# Editing a minibinder against a Kurthia LytTr DNA-binding domain protein

The target, a LytTr DNA-binding domain protein from Kurthia (possibly one domain of it): MKFVVTIDEKIEDIEVHIHAANYSEEVEKLVESLKTPKMKMIAGYREQEVHMLKIEDIFSIFTEDGKVYVQTELEDYQVKKKLYEFESLLYKEFVRVNKSTLVNLQYIQCIRVGLLGTTNLYLENEVCYPISRKYLRELKDRLGIGGNMV

The starting minibinder, 93 residues long: EDEDEDEREFYVQHYGERHEKLIEAIKEALKGNVSEEVRKEAEALLEELRKYAGGSEDSYLLAASLSIRQNQQILLKLRKILKELKKSAAAQQ

The site spans strands and loops of the target. One side offers Tyr122, Val127, Cys128, Tyr129 and Pro130 for packing, while Glu64, Glu73, Glu75, Asp76 and Glu126 make much of the rest acidic. The binder meets this surface with helices 1 and 4.

All structures and changes in binding described here come from computation, and none has been checked by experiment. Each mutant is made from, and compared with, the best design so far, called the reference.

## 1. What does L75N do in helix 4?

The mutant is expected to be a far weaker binder, so the reference stays. Binder Leu75 rests against target Glu126 and Val127, whereas asparagine holds no lasting contact. A short polar amide is probably a poor cover for the nonpolar valine.

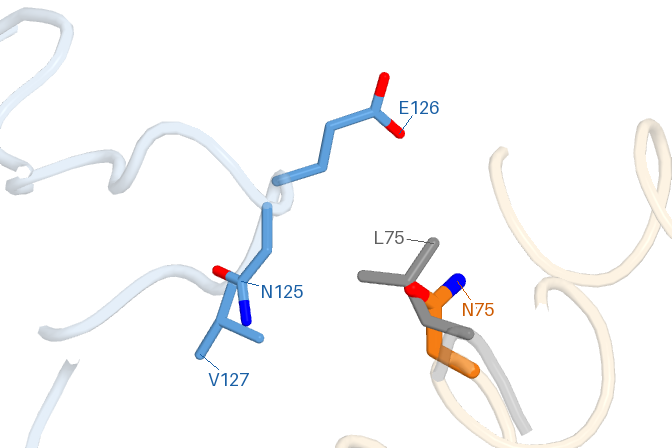
L75N beside target Asn125, Glu126 and Val127, with the old side chain gray, the new one orange and target residues blue. Here and below, any dashes link polar atoms that lie close in one sampled model; a bond that most other predictions lack is treated as absent in the text.

## 2. How do L22Q, L76P, R79K and K80I fare together?

A far weaker binder is expected, and the edits are dropped. In the reference, binder Leu76 meets target Gln71 and Leu74, binder Arg79 and Lys80 pair with target glutamates, and binder Leu22 has no stable target contact. The mutant cannot be placed reliably. Proline may disrupt helix 4, but no single edit can be blamed.

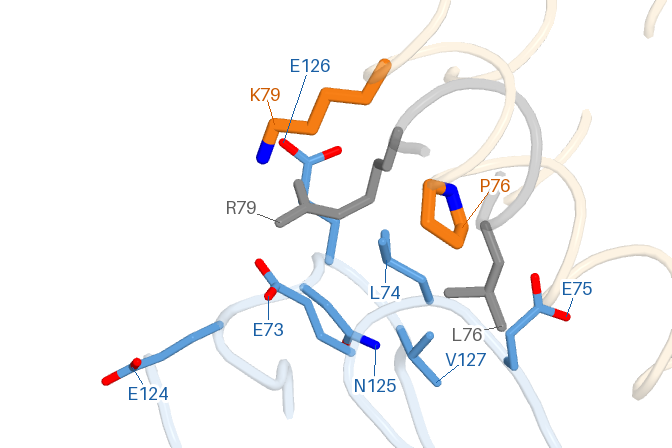
L76P and R79K near target Glu73 to Glu75 and Glu124 to Val127.

## 3. What follows from R69Y in helix 4?

This mutant is expected to bind much more weakly and is discarded. Binder Arg69 lies against target Phe62 and forms salt bridges with target Glu64 and Asp76. Tyrosine leaves the binder's position uncertain, plausibly because a neutral ring cannot replace those charge pairs.

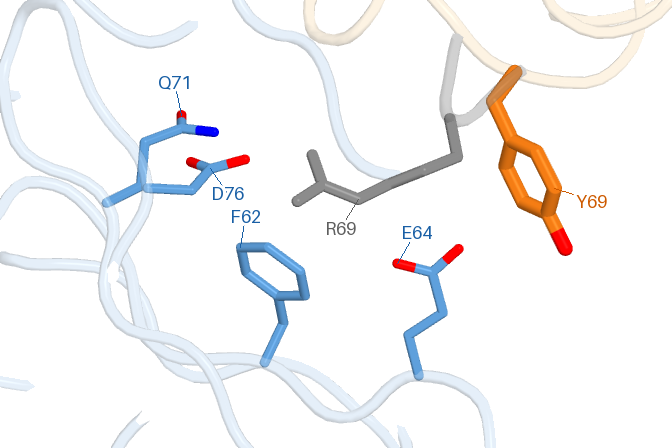
R69Y, laid onto the reference pose, near target Phe62, Glu64 and Asp76.

## 4. What does H14Y do in helix 1?

The mutant is expected to be a stronger binder and becomes the reference. Like histidine, binder Tyr14 sits against target Tyr122 and Cys128 and hydrogen-bonds to the backbone of target Glu126. The unchanged contacts do not explain the gain, though the larger ring may fit more snugly.

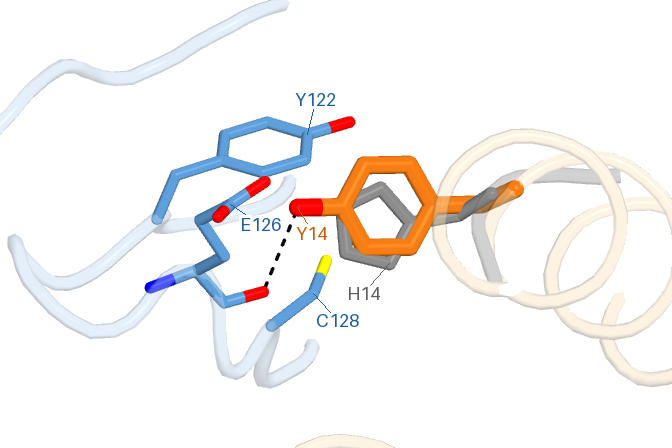
H14Y beside target Tyr122, Glu126 and Cys128.

## 5. How does F10V fare in helix 1?

Predicted binding is about the same, and the reference stays. Binder Phe10 leans on target Asn120, which the shorter valine only grazes. Binder Tyr14 gains packing against target Glu126, perhaps offsetting the loss.

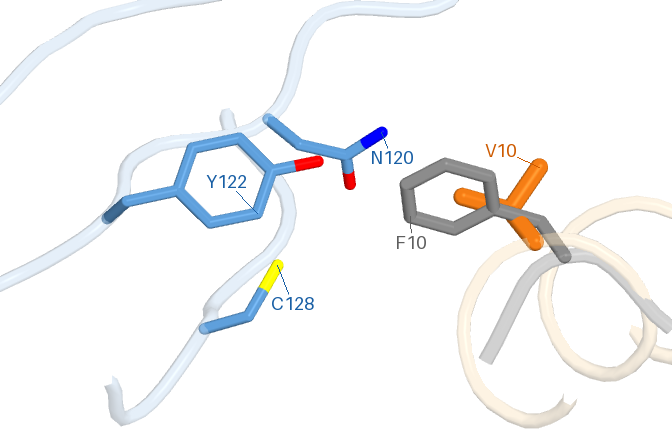
F10V near target Asn120, Tyr122 and Cys128.

## 6. What comes of combining E1S, D6A, K21R and I68E?

A stronger binder is expected, and all four edits enter the reference. In helix 1, binder Arg21 forms a salt bridge with target Glu126 that lysine did not, and binder Ala6 meets target Leu116 as aspartate did. In helix 4, binder Glu68 brushes target Cys128 and Pro130, where isoleucine had no lasting contact. Binder position 1, in a loop, stays unengaged. The new salt bridge is a plausible contributor, but its effect is not isolated.

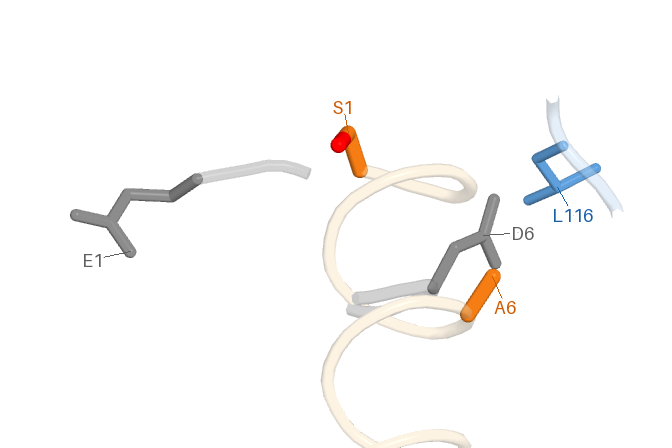
D6A and E1S, with target Leu116.

## 7. What does F10V do in this reference?

The mutant is expected to be a comparable binder and is not kept. Binder Phe10 now lies against target Asn120 and Tyr122, while valine only skims these and target Thr118. Binder Tyr11 also loses its hydrogen bond to target Asn120 and its packing with target Cys128, so these contacts seem to add little.

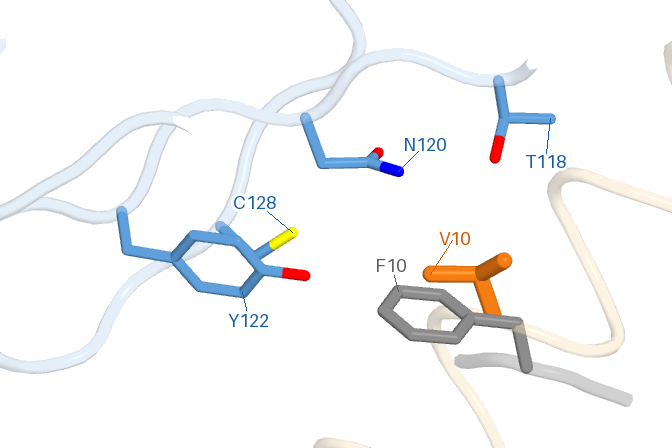
F10V near target Thr118, Asn120, Tyr122 and Cys128.

## 8. What follows from E7W in helix 1?

The result is expected to be a stronger binder, and it becomes the reference. Binder Glu7 hardly reaches target Pro130, but tryptophan spreads across target Cys128, Tyr129 and Pro130. A broad aromatic ring probably suits this largely nonpolar patch better than a carboxylate.

Other contacts shift too. Binder Arg69 gains a backbone hydrogen bond with target Glu64 and packing with target Tyr69, and binder Gln73 hydrogen-bonds to target Asp76. Binder Ala6 leaves target Leu116, and binder Tyr11 leaves target Asn120 and Cys128.

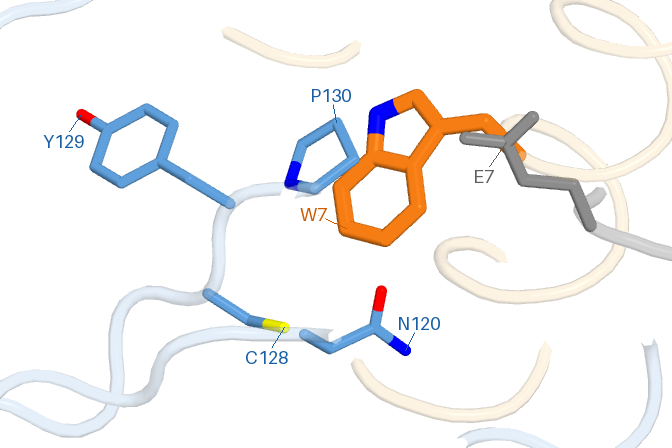
E7W beside target Cys128, Tyr129 and Pro130.

## 9. How does L75V fare in helix 4?

Little change in binding is expected, so leucine stays. Binder Leu75 covers target Glu126 and Val127, while valine only grazes target Asn125 and Glu126. Binder Arg79 gains a salt bridge to target Glu73, which may compensate. Given the earlier asparagine result, nonpolar character may matter more here than reach.

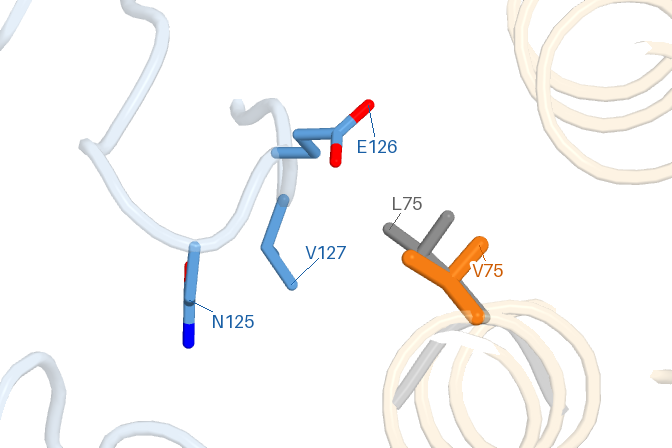
L75V near target Asn125, Glu126 and Val127.

## 10. What do A6Y, W7E, Y15L and L76Q do together?

They are expected to make a far weaker binder, and none is kept. The mutant has no dependable pose. It gives up the binder's Trp7 ring, the Tyr15 that hydrogen-bonds to the backbone of target Cys128, and the Leu76 that nestles against target Gln71, Leu74, Glu75 and Asn125. Binder Ala6 has no stable contact to lose. Several losses may add up, but their shares are unknown.

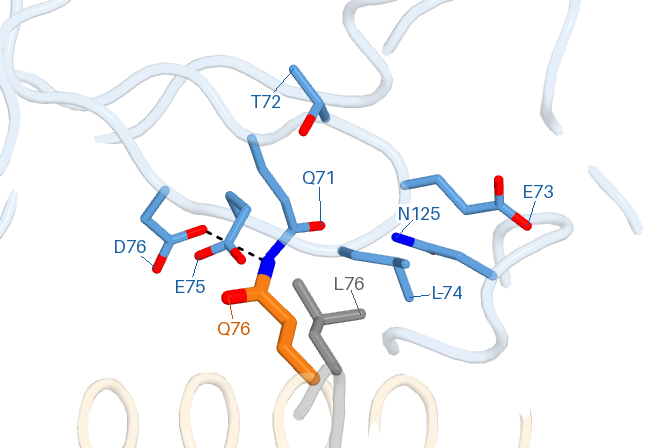
L76Q near target Gln71 to Asp76 and Asn125.

## 11. What comes of Y14M, E68L, Q72M and K83R?

This mutant is expected to be a weaker binder, and the reference stands. Binder Met14 keeps tyrosine's packing but loses the hydrogen bond to the backbone of target Glu126. Binder Met72 touches target Phe62, Val127 and Tyr129 but lacks glutamine's hydrogen bond to target Gln71.

Binder position 68 stays marginal, and binder Arg83 preserves the salt bridge to target Glu73. Binder Arg18 trades its salt bridge with target Glu126 for a bond to that residue's backbone and packing with target Tyr122. Lost polar contacts may explain the decline, though no edit is tested alone.

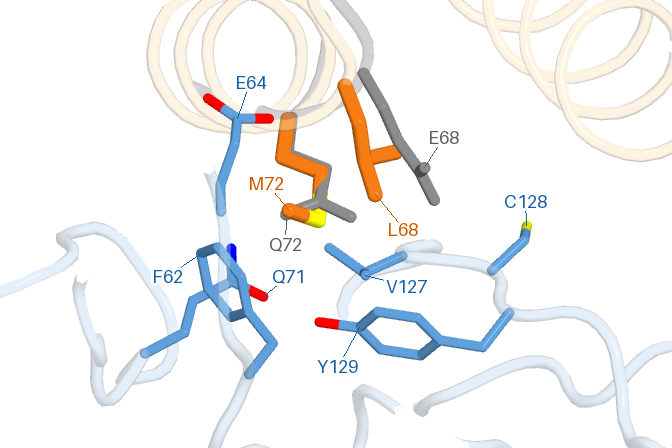
Q72M and E68L among target Phe62, Glu64, Gln71, Val127 and Tyr129.

## 12. How does F10V fare alongside binder Trp7?

A binder of similar strength is expected, and phenylalanine stays. Binder Phe10 rests on target Asn120, while valine lightly touches target Asn120 and Tyr122. Helix 1 gains contacts through Ala6, Trp7 and Tyr15, while helix 4 loses some through Arg69, Gln73 and Leu76, possibly an even trade.

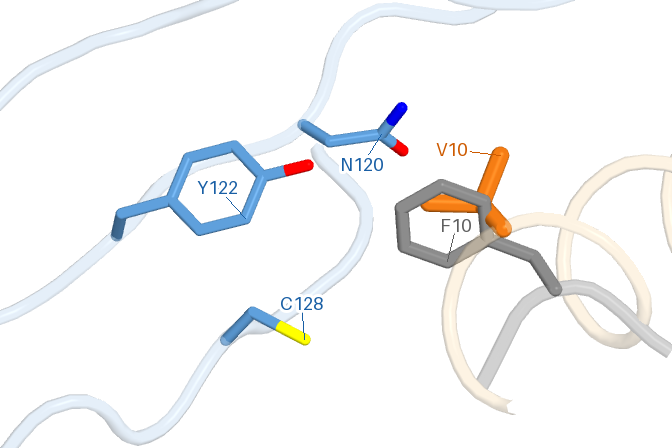
F10V beside target Asn120, Tyr122 and Cys128.

## 13. What do R69W, Q72P, R79L and K80M do in helix 4?

A much weaker binder is expected, and the set is dropped. Binder Arg69, Arg79 and Lys80 pair with target Asp76, Glu126 and Glu75 respectively, and binder Gln72 hydrogen-bonds to target Gln71. No trustworthy placement emerges for the mutant. Both the loss of positive charge facing an acidic surface and the proline within a helix could contribute.

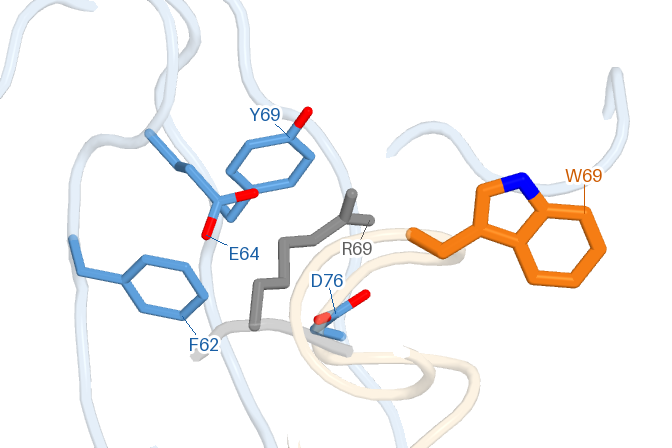
R69W, laid onto the reference pose, near target Phe62, Glu64, Tyr69 and Asp76.

## 14. What follows from E9A in helix 1?

Binding is expected to stay about level, and the edit is not kept. Neither glutamate nor alanine at binder position 9 holds a target contact, which probably explains the result.

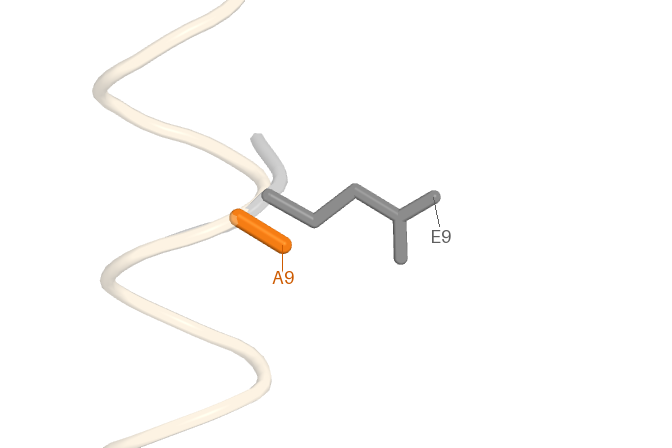
E9A, with no target residue close enough to draw.

## 15. How does K27R fare in helix 1?

The mutant is expected to be about as strong a binder as the reference, which stays. The edit preserves the positive charge at binder position 27, and neither side chain steadily engages the target.

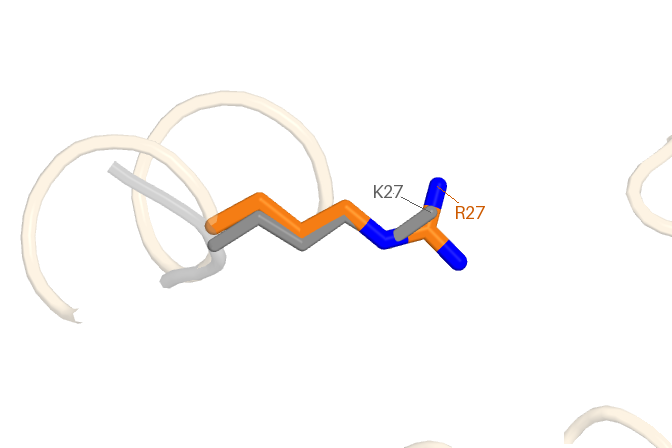
K27R, with no target residue near enough to show.

## 16. What does A6P do in helix 1?

No clear change in binding is expected, so alanine remains. Binder Ala6 has no lasting contact, and proline just brushes target Leu116. Proline may be tolerated because it sits near the start of the helix, where its missing backbone hydrogen costs less.

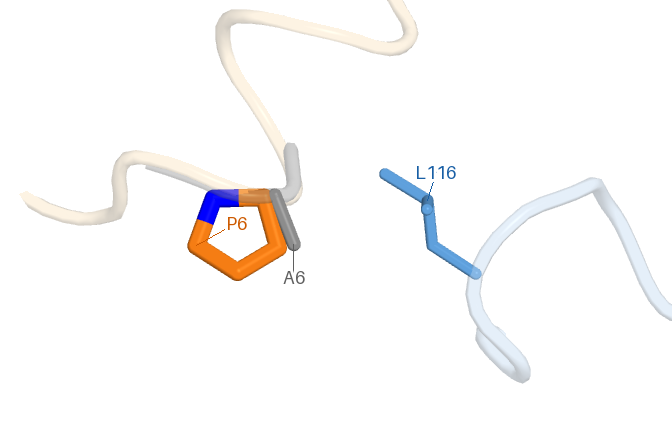
A6P near target Leu116.

## 17. What comes of R79I in helix 4?

The mutant is expected to be a similar binder and is not adopted. Binder Arg79 lies along target Asn125 and Glu126, hydrogen-bonding to the former's backbone and forming a salt bridge with the latter. Isoleucine only skims these and target Leu74. Binder Gln72 gains a hydrogen bond to target Tyr129, but the contacts do not fully explain the tolerance.

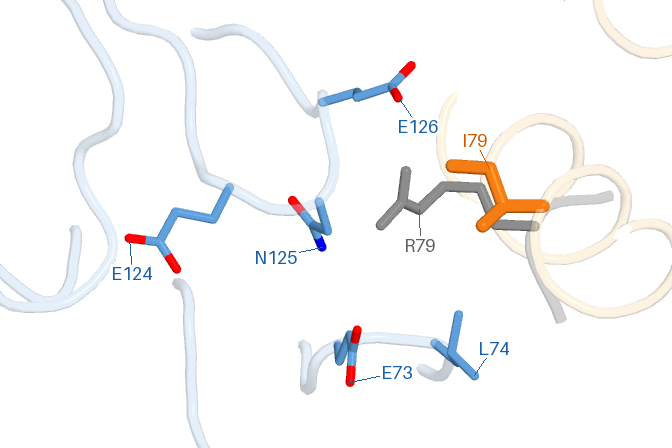
R79I near target Leu74, Asn125 and Glu126.

## What does this target want from a binder?

The best design is the mutant from trial 8. It carries E1S, D6A, E7W, H14Y, K21R and I68E, has a confidently modelled interface, and is expected to be a far stronger binder than the start.

Its sequence: SDEDEAWREFYVQYYGERHERLIEAIKEALKGNVSEEVRKEAEALLEELRKYAGGSEDSYLLAASLSERQNQQILLKLRKILKELKKSAAAQQ

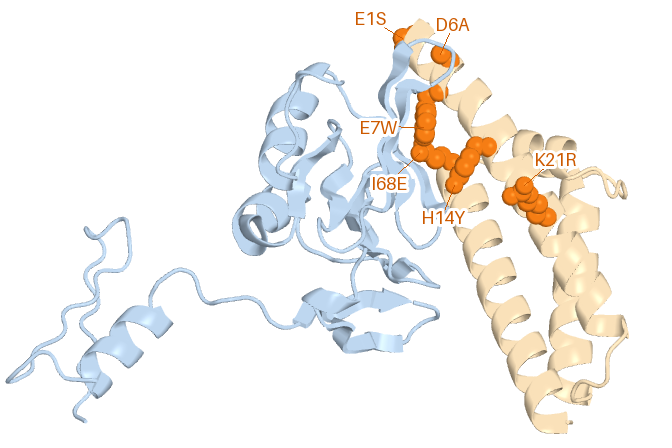
The final complex, with the target pale blue, the binder pale orange and side chains that differ from the start as orange spheres.

On binder helix 1, the predictions favor large aromatics: Trp7 over target Cys128 to Pro130, and Tyr14 against target Tyr122 and Cys128. Each is supported by a single edit. Binder Tyr14 and Tyr15 also hydrogen-bond to the target's backbone.

On binder helix 4, they favor Arg69 facing target Glu64 and Asp76, and a nonpolar residue, leucine or valine, at position 75. Binder Gln72, Leu76 and Lys80 appear worth keeping for hydrogen bonding, packing and charge pairing respectively, though that evidence comes only from combined edits.

Binder positions 6, 9, 10, 27 and 79 tolerate the single edits tried, so even a salt bridge can be dispensable. The predictions argue against asparagine at binder position 75 and tyrosine at 69 and, less directly, against placing proline within helix 4 or removing several of its positive charges at once.